# A nanobody against a nuclear transport factor 2 family protein

## The starting design

The target was a nuclear transport factor 2 family protein from Alphaproteobacteria, possibly a single domain of it.

Target sequence: MRAEEYEARLRDAMLRGAVTELDELLSDDLIFTNQDGMRLSKSDDLAAHASGMLKIHTLDNCGAPEFRHLADATVVRIETEVTGSFDGQPFSGFFAYTRIWHREDERWKIIAGHCSPVTSGR

Starting nanobody: QVKLEESGGGLVQAGGSLRLSCAASGSVDFISLIGWFRQAPGKEREFVADINRQSGSTYYADSVKGRFTIYRDNYKNTVYLQMNSLKPEDTAVYYCNARIVFYGVDYWGQGTQVTVSS

Predicted complex (target, then binder):
Amino acid sequence: MRAEEYEARLRDAMLRGAVTELDELLSDDLIFTNQDGMRLSKSDDLAAHASGMLKIHTLDNCGAPEFRHLADATVVRIETEVTGSFDGQPFSGFFAYTRIWHREDERWKIIAGHCSPVTSGR
Amino acid sequence: QVKLEESGGGLVQAGGSLRLSCAASGSVDFISLIGWFRQAPGKEREFVADINRQSGSTYYADSVKGRFTIYRDNYKNTVYLQMNSLKPEDTAVYYCNARIVFYGVDYWGQGTQVTVSS
Repeated sequence: MRAEEYEARLRDAMLRGAVTELDELLSDDLIFTNQDGMRLSKSDDLAAHASGMLKIHTLDNCGAPEFRHLADATVVRIETEVTGSFDGQPFSGFFAYTRIWHREDERWKIIAGHCSPVTSGR
Repeated sequence: QVKLEESGGGLVQAGGSLRLSCAASGSVDFISLIGWFRQAPGKEREFVADINRQSGSTYYADSVKGRFTIYRDNYKNTVYLQMNSLKPEDTAVYYCNARIVFYGVDYWGQGTQVTVSS
């Protein structure tokens, strides 16, 4: 698996709100924990993009991502600076993610993730 | 399009009690935390209490622990703040706050005045 390529596909899909591509990259069994400890499903994420309520304007990696490669999975840790809007309300912030890509048949899908906020350091 | 409608503020004597209500409507499925902040004249807005919408876990500012209780009505999308043993220093505008599951986006109510007389 080329984790950098899958992460780039995810980033591009989020920036474009590309629901069909996000559906391909997210496992139906996704377990995601957000910055406040709330569990989000694949359908929650897709619905926010499909409705147009969640819009990502910029999504920039902060530093080098970390990868741990296993037989059928790759663990990714990445820090990201984001700007966007939710239902017309602008937001920005720094977030650290841990994501697990898992091989499902001949495809790789995100099966788990966790997001934590990061202070800007300024 | 989360809308927060506060009620229950007013004038009360020191040692008294009030219950604030915050009714949430609209895109409520995207709320992760809902709770209360307050702002006294000439001071910064400060955290009072919140509740995790999924787990029901609560968190309180040290200044209100043991006196205030936050709880929810799952069927009405309403969060309550029971304020007991009120002190003049609790006088403030109380704002309901909802934090969205995505990127820490916040929605705020219009505020309700609580005045505690000595």

Residues are numbered sequentially along each chain, with no antibody numbering scheme. All structures and binding effects here were computed, and none was measured.

The nanobody made most of its contacts through CDR3. Its V101 backbone hydrogen-bonded to target loop residues N34 and Q35, while F102 and Y103 lay against largely hydrophobic surfaces. In CDR1, F30 covered target A48, M53 and F86. Each variant was compared with the parent sequence, meaning the best design up to that point.

## F102W

With F102W in CDR3, computed binding was about unchanged, and the parent was kept. Tryptophan preserved phenylalanine's packing on target A48, L54 and F86 but lost L40. The site apparently tolerated a larger ring without rewarding it.

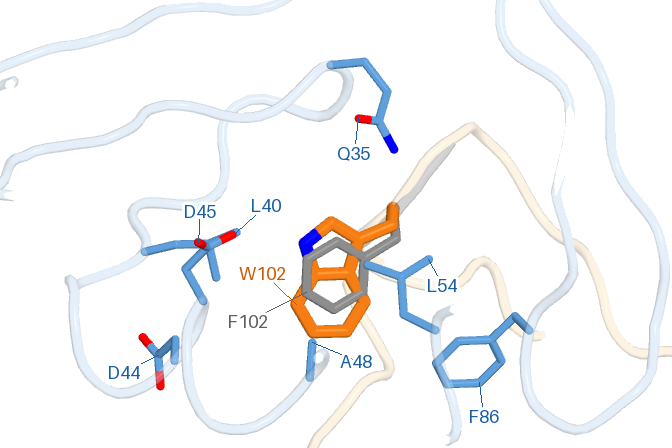
F102W near target L40, A48, L54 and F86, with the old side chain gray, the new one orange and target residues blue. Each close-up shows one of several predicted models, with close polar atoms joined by dashes; only those that persist from model to model count as bonds in the text.

## F30R and Y107H

F30R in CDR1 with Y107H in CDR3 scored below the parent and was dropped. F30 had covered a nonpolar patch, and Y107 had hydrogen-bonded to the target F86 backbone. The variant could not be placed reliably, so its contacts offer no explanation.

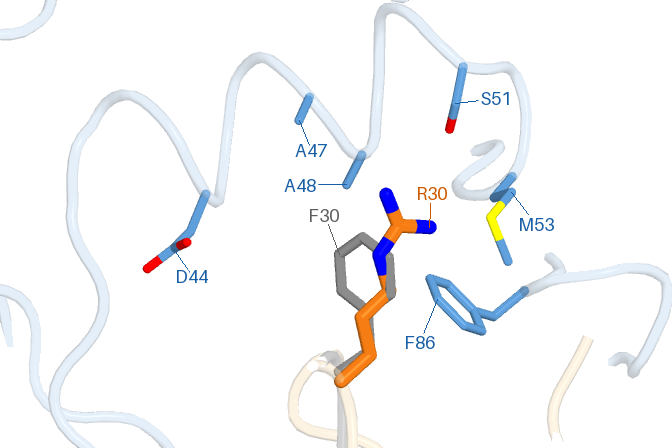
F30R near target A48, M53 and F86.

## D29F

D29F in CDR1 left predicted affinity about level and was not adopted. Aspartate had made no lasting contact, and phenylalanine only grazed target D44, probably burying little surface.

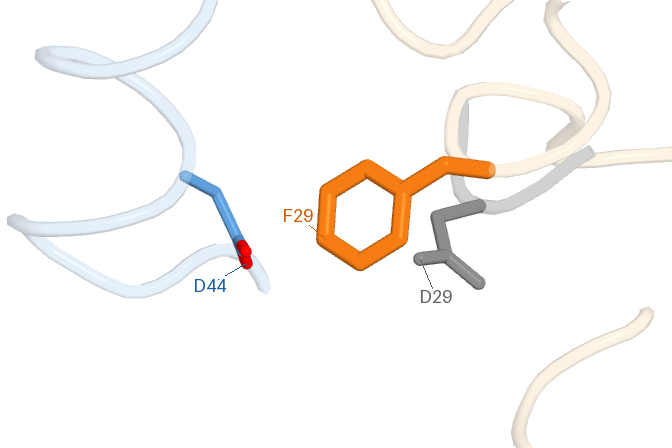
D29F beside target D44.

## Y103H

The CDR3 mutation Y103H was predicted to bind worse and was discarded. Tyrosine had packed against target L54, I56, V82, F91 and F95, whereas histidine kept only F95. The smaller, more polar ring probably filled this hydrophobic pocket poorly.

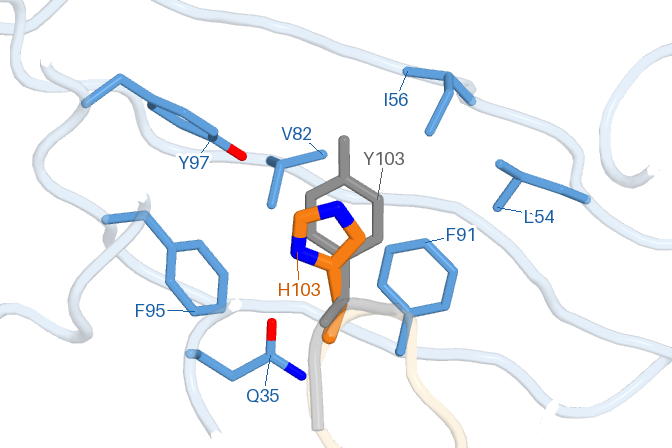
Y103H among target L54, I56, V82, F91 and F95.

## D29P

D29P in CDR1 scored about even with the parent, which stayed. Neither residue held a contact with the target, suggesting that this position contributed little.

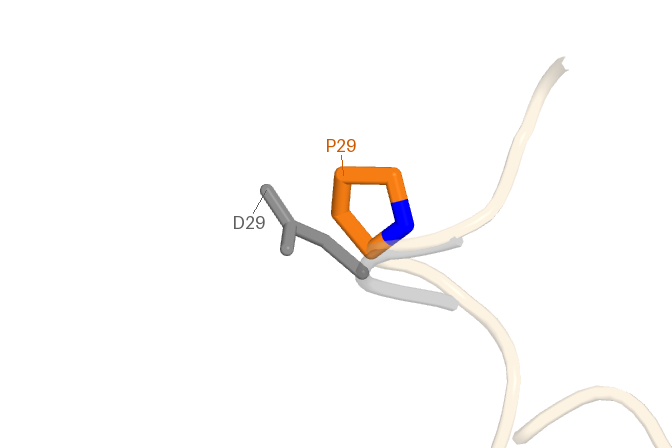
D29P, with no target residue close enough to be drawn.

## Y107R

With Y107R in CDR3, computed binding went up, and this variant became the parent. Tyrosine's hydrogen bond to the target F86 backbone gave way to a faint contact with Q89, which does not explain the gain. Attraction to the acidic target D87 is conceivable, but no salt bridge appeared.

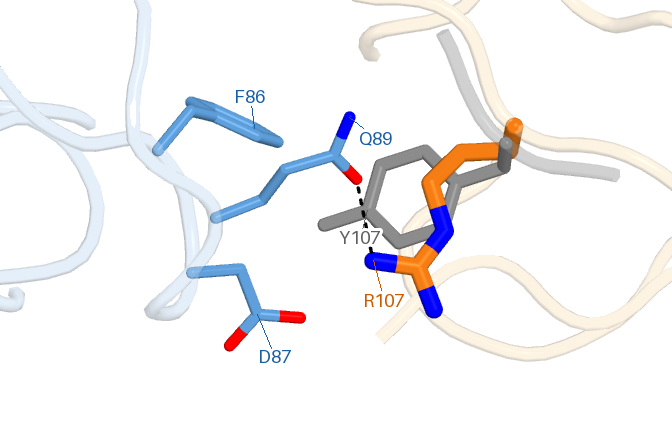
Y107R near target F86, D87 and Q89.

## F30W and D106E

F30W in CDR1 and D106E in CDR3 were together predicted to stabilize the complex, and both were carried forward. Tryptophan retained target A48, M53 and F86 and extended onto the helix at D44 and A47. E106 kept the backbone hydrogen bond to target Q89. Elsewhere, binder S27 and Y103 gained hydrogen bonds to target D87 and Y97, respectively. The broader ring is a plausible cause, though neither mutation was tested alone.

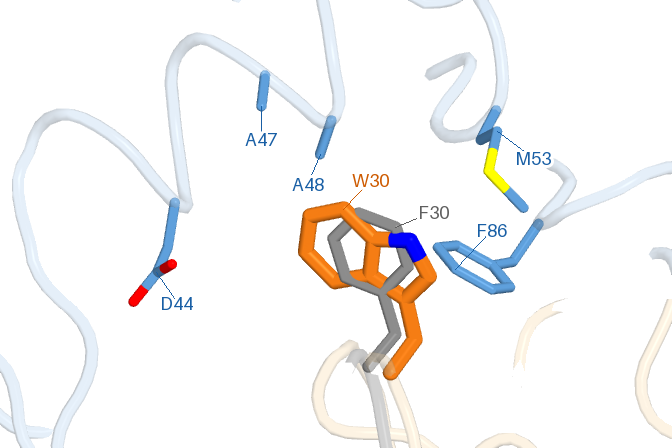
F30W with target D44, A47, A48, M53 and F86.

## S32Y and Q54V

Predicted affinity decreased with S32Y in CDR1 and Q54V in CDR2, and the pair was rejected. Tyrosine reproduced serine's contacts with target D36 and M38. Valine, whose side chain cannot hydrogen-bond, lost glutamine's bond to the target R39 backbone and its packing on M38 and R39. Binder L33 also left target D36. These losses may have outweighed a new backbone bond from Y103 to target Q35.

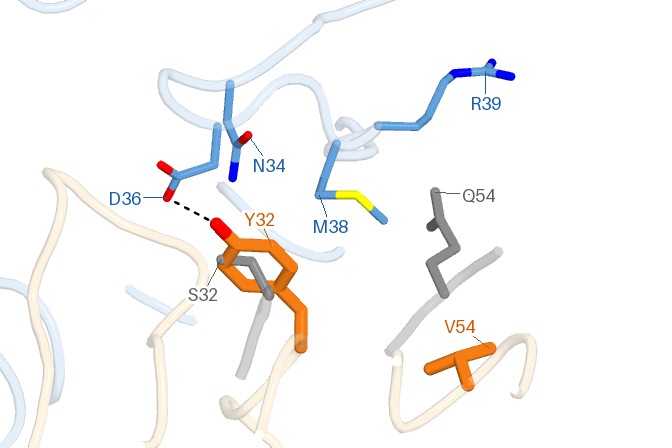
S32Y and Q54V near target D36, M38 and R39.

## V101L and G104N

The CDR3 pair V101L and G104N scored above the parent and replaced it. Leucine kept the backbone bonds to target N34 and Q35 and the packing on L40, while exchanging M38 for D44. Glycine had only brushed the target, but asparagine packed on F95 and hydrogen-bonded to the S92 backbone. Binder F102 also reached target D45, and Y103 bonded to Q35 through its backbone. CDR3 may have fitted more closely overall, although binder V105 lost target Q89. The credit cannot be divided between the mutations.

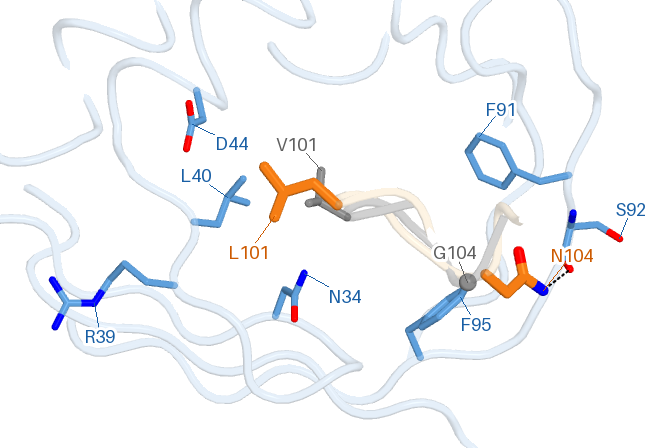
V101L and G104N with target L40, D44, F91, S92 and F95.

## W30Y and L101P

W30Y in CDR1 with L101P in CDR3 was predicted to bind far worse and was dropped. Tyrosine lost target D44 and A47. Proline also lost D44, though backbone bonds to N34 and Q35 persisted. Reduced coverage of the helix, or proline's constraint on the loop, could have contributed.

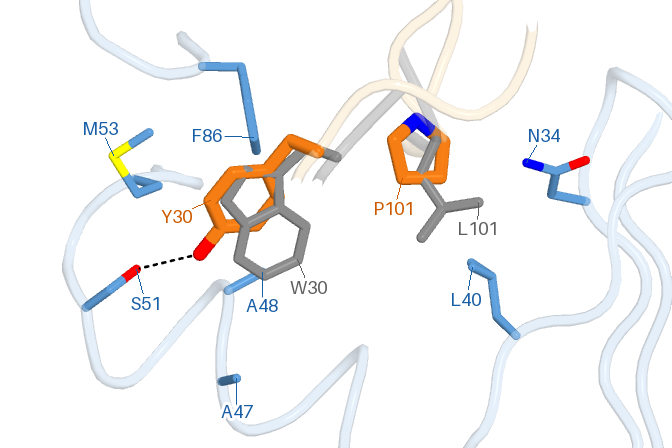
W30Y and L101P near target N34, L40, A47, A48, M53 and F86.

## L33G

Computed binding went down with L33G in CDR1, so leucine stayed. It had rested on target D36 and M38, and glycine made no lasting contact. Removing the side chain probably cost packing and may have loosened the loop.

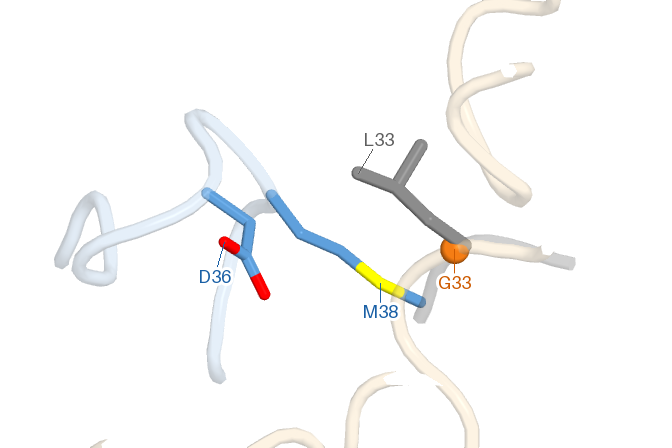
L33G beside target D36 and M38.

## S27Y and Y103I

S27Y in CDR1 and Y103I in CDR3 scored far below the parent and were discarded. Y27 traded serine's hydrogen bond to target D87 for packing on M53. I103 touched target F86 and F91 but lost L54, I56, V82, F95 and the bond to Y97. Binder L101 also lost its bond to target N34. Isoleucine was probably too short for the pocket, though its effect was not isolated.

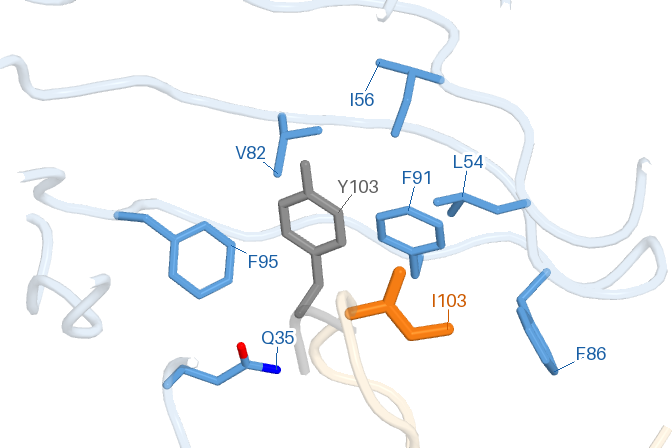
Y103I among target L54, I56, V82, F86, F91 and F95.

## R99P and R107L

The CDR3 mutations R99P and R107L were predicted to destabilize the complex greatly, and neither was kept. R99's salt bridge to target D36 gave way to proline packing on M38 and L40. L107 lay on target F86, without the hydrogen bond that R107 made to Q89 in the parent. The nanobody shifted, and its framework Q1 left target D87. New packing apparently could not replace these polar links.

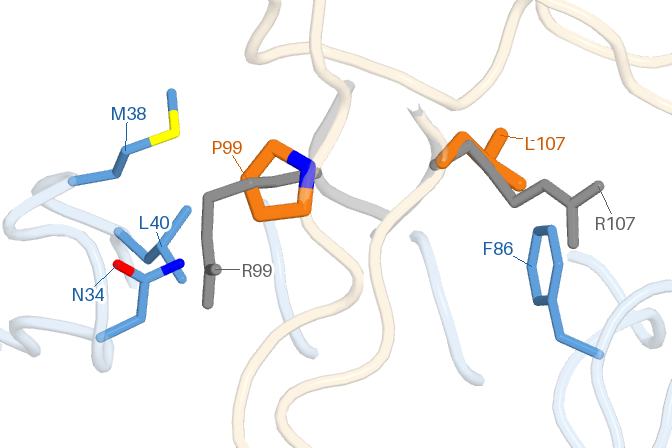
R99P and R107L near target M38, L40 and F86, with the old binder laid onto the new pose.

## Y103H in the updated parent

On this parent, Y103H in CDR3 sharply decreased predicted affinity and was rejected. Histidine kept target V82, F91, F95 and the hydrogen bond to Y97, but lost L54, I56 and the backbone bond to Q35. Its neighbors F102 and N104 lost target D45 and S92, respectively. A hydrogen bond to Y97 apparently could not substitute for filling the pocket.

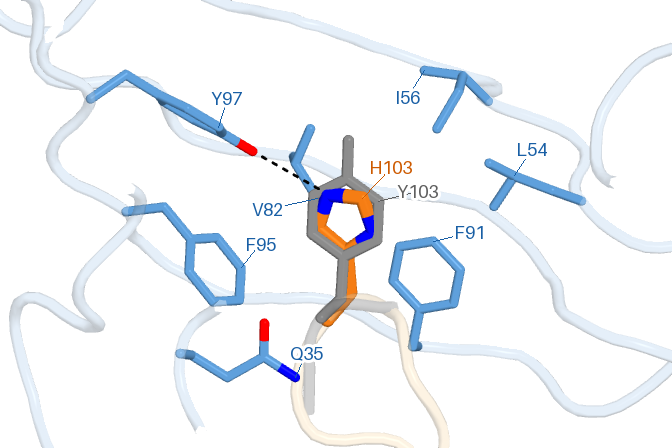
Y103H among target Q35, L54, I56, V82, F91, F95 and Y97.

## W30H and N52V

W30H in CDR1 with N52V in CDR2 drove computed binding far down, and the parent remained. Histidine held target M53 and F86 but lost D44, A47 and A48. Valine packed on target M38 as asparagine had, while binder Q54 lost its bond to target R39. Uncovering the helix may have mattered, but either mutation could have contributed.

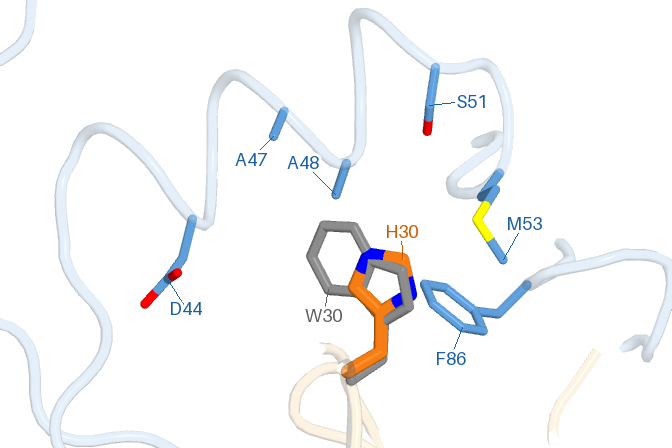
W30H near target D44, A47, A48, M53 and F86.

## N52Y

N52Y in CDR2 was predicted to bind about as well as the parent and was not adopted. Tyrosine kept target M38, added packing on D36 and G37, and hydrogen-bonded to the D36 backbone. Extra contacts did not guarantee a predicted gain.

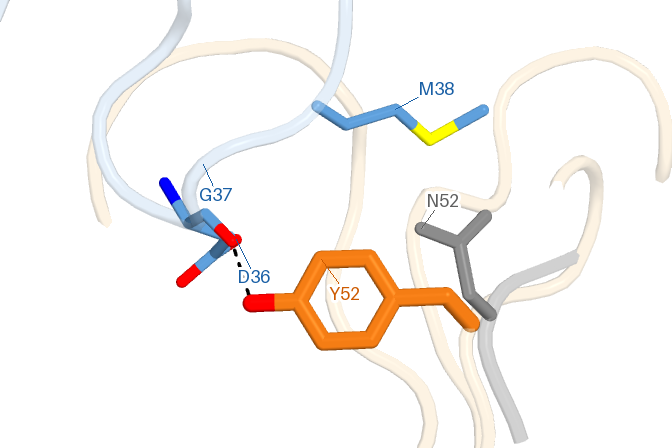
N52Y with target D36, G37 and M38.

## W30V and F102N

W30V in CDR1 and F102N in CDR3 scored below the parent and were dropped. Valine retained only target D44. Asparagine hydrogen-bonded to target D45 but gave up packing on L40, A48, L54 and F86, and binder Q1 left target D87. Removing both rings probably sacrificed more burial than the new polar contacts repaid.

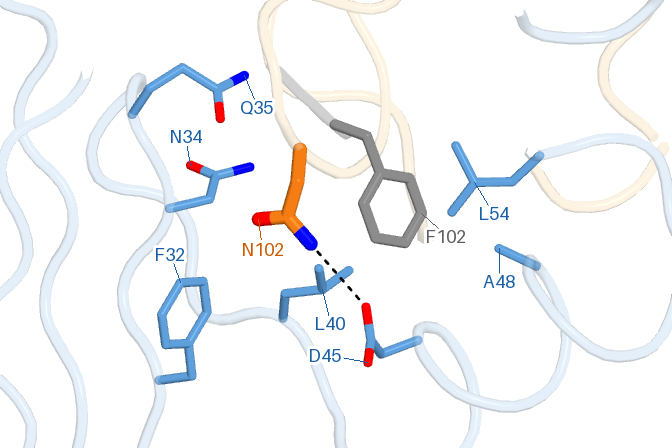
F102N near target L40, D45, A48 and L54.

## R107W

Predicted affinity decreased with R107W in CDR3, so arginine stayed. Both residues hydrogen-bonded to target Q89, although binder Q1 lost its packing on target D87. The contacts explain little here, and arginine's charge or flexibility may have mattered.

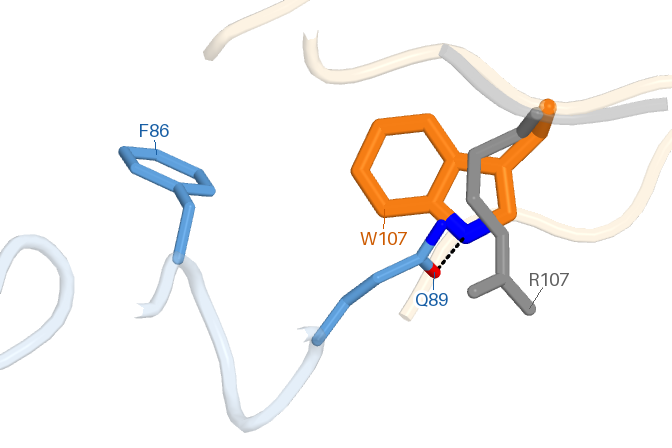
R107W near target F86 and Q89.

## The best design and what the target favors

The best design carried F30W, V101L, G104N, D106E and Y107R. It was predicted to bind far better than the start, with moderate confidence in the modelled interface.

Best sequence: QVKLEESGGGLVQAGGSLRLSCAASGSVDWISLIGWFRQAPGKEREFVADINRQSGSTYYADSVKGRFTIYRDNYKNTVYLQMNSLKPEDTAVYYCNARILFYNVERWGQGTQVTVSS

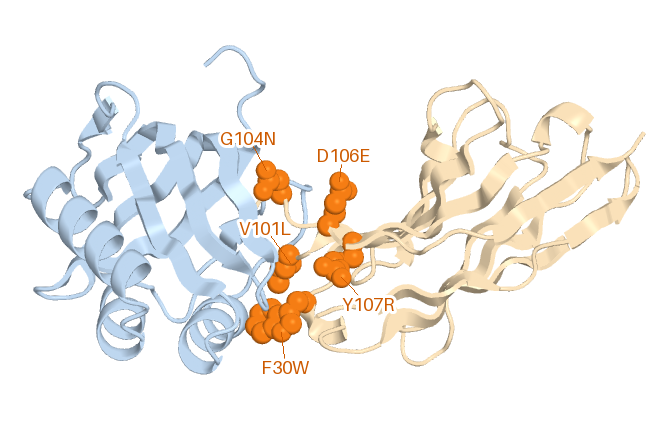
The whole final complex, with the target pale blue, the binder pale orange and side chains that differ from the start as orange spheres.

The predictions favor an aromatic core. Binder position 103 suited tyrosine, which filled the pocket of target L54, I56, V82, F91 and F95 and hydrogen-bonded to Y97. Position 102 accepted phenylalanine or tryptophan against target A48, L54 and F86. At position 30, tryptophan spanned the target helix, M53 and F86, though all evidence there came from paired mutations.

Around that core, single mutations support arginine at 107 and leucine at 33. Paired mutations suggest keeping L101 and N104, along with the polar links from R99 to target D36 and from Q54 to the target R39 backbone. Enlarging positions 29 and 52 brought no predicted benefit.

The predictions argue against shrinking the core rings, placing histidine at 103 or removing the side chain at 33. With less certainty, they also disfavor proline at 99 or 101 and trading the polar links for nonpolar packing.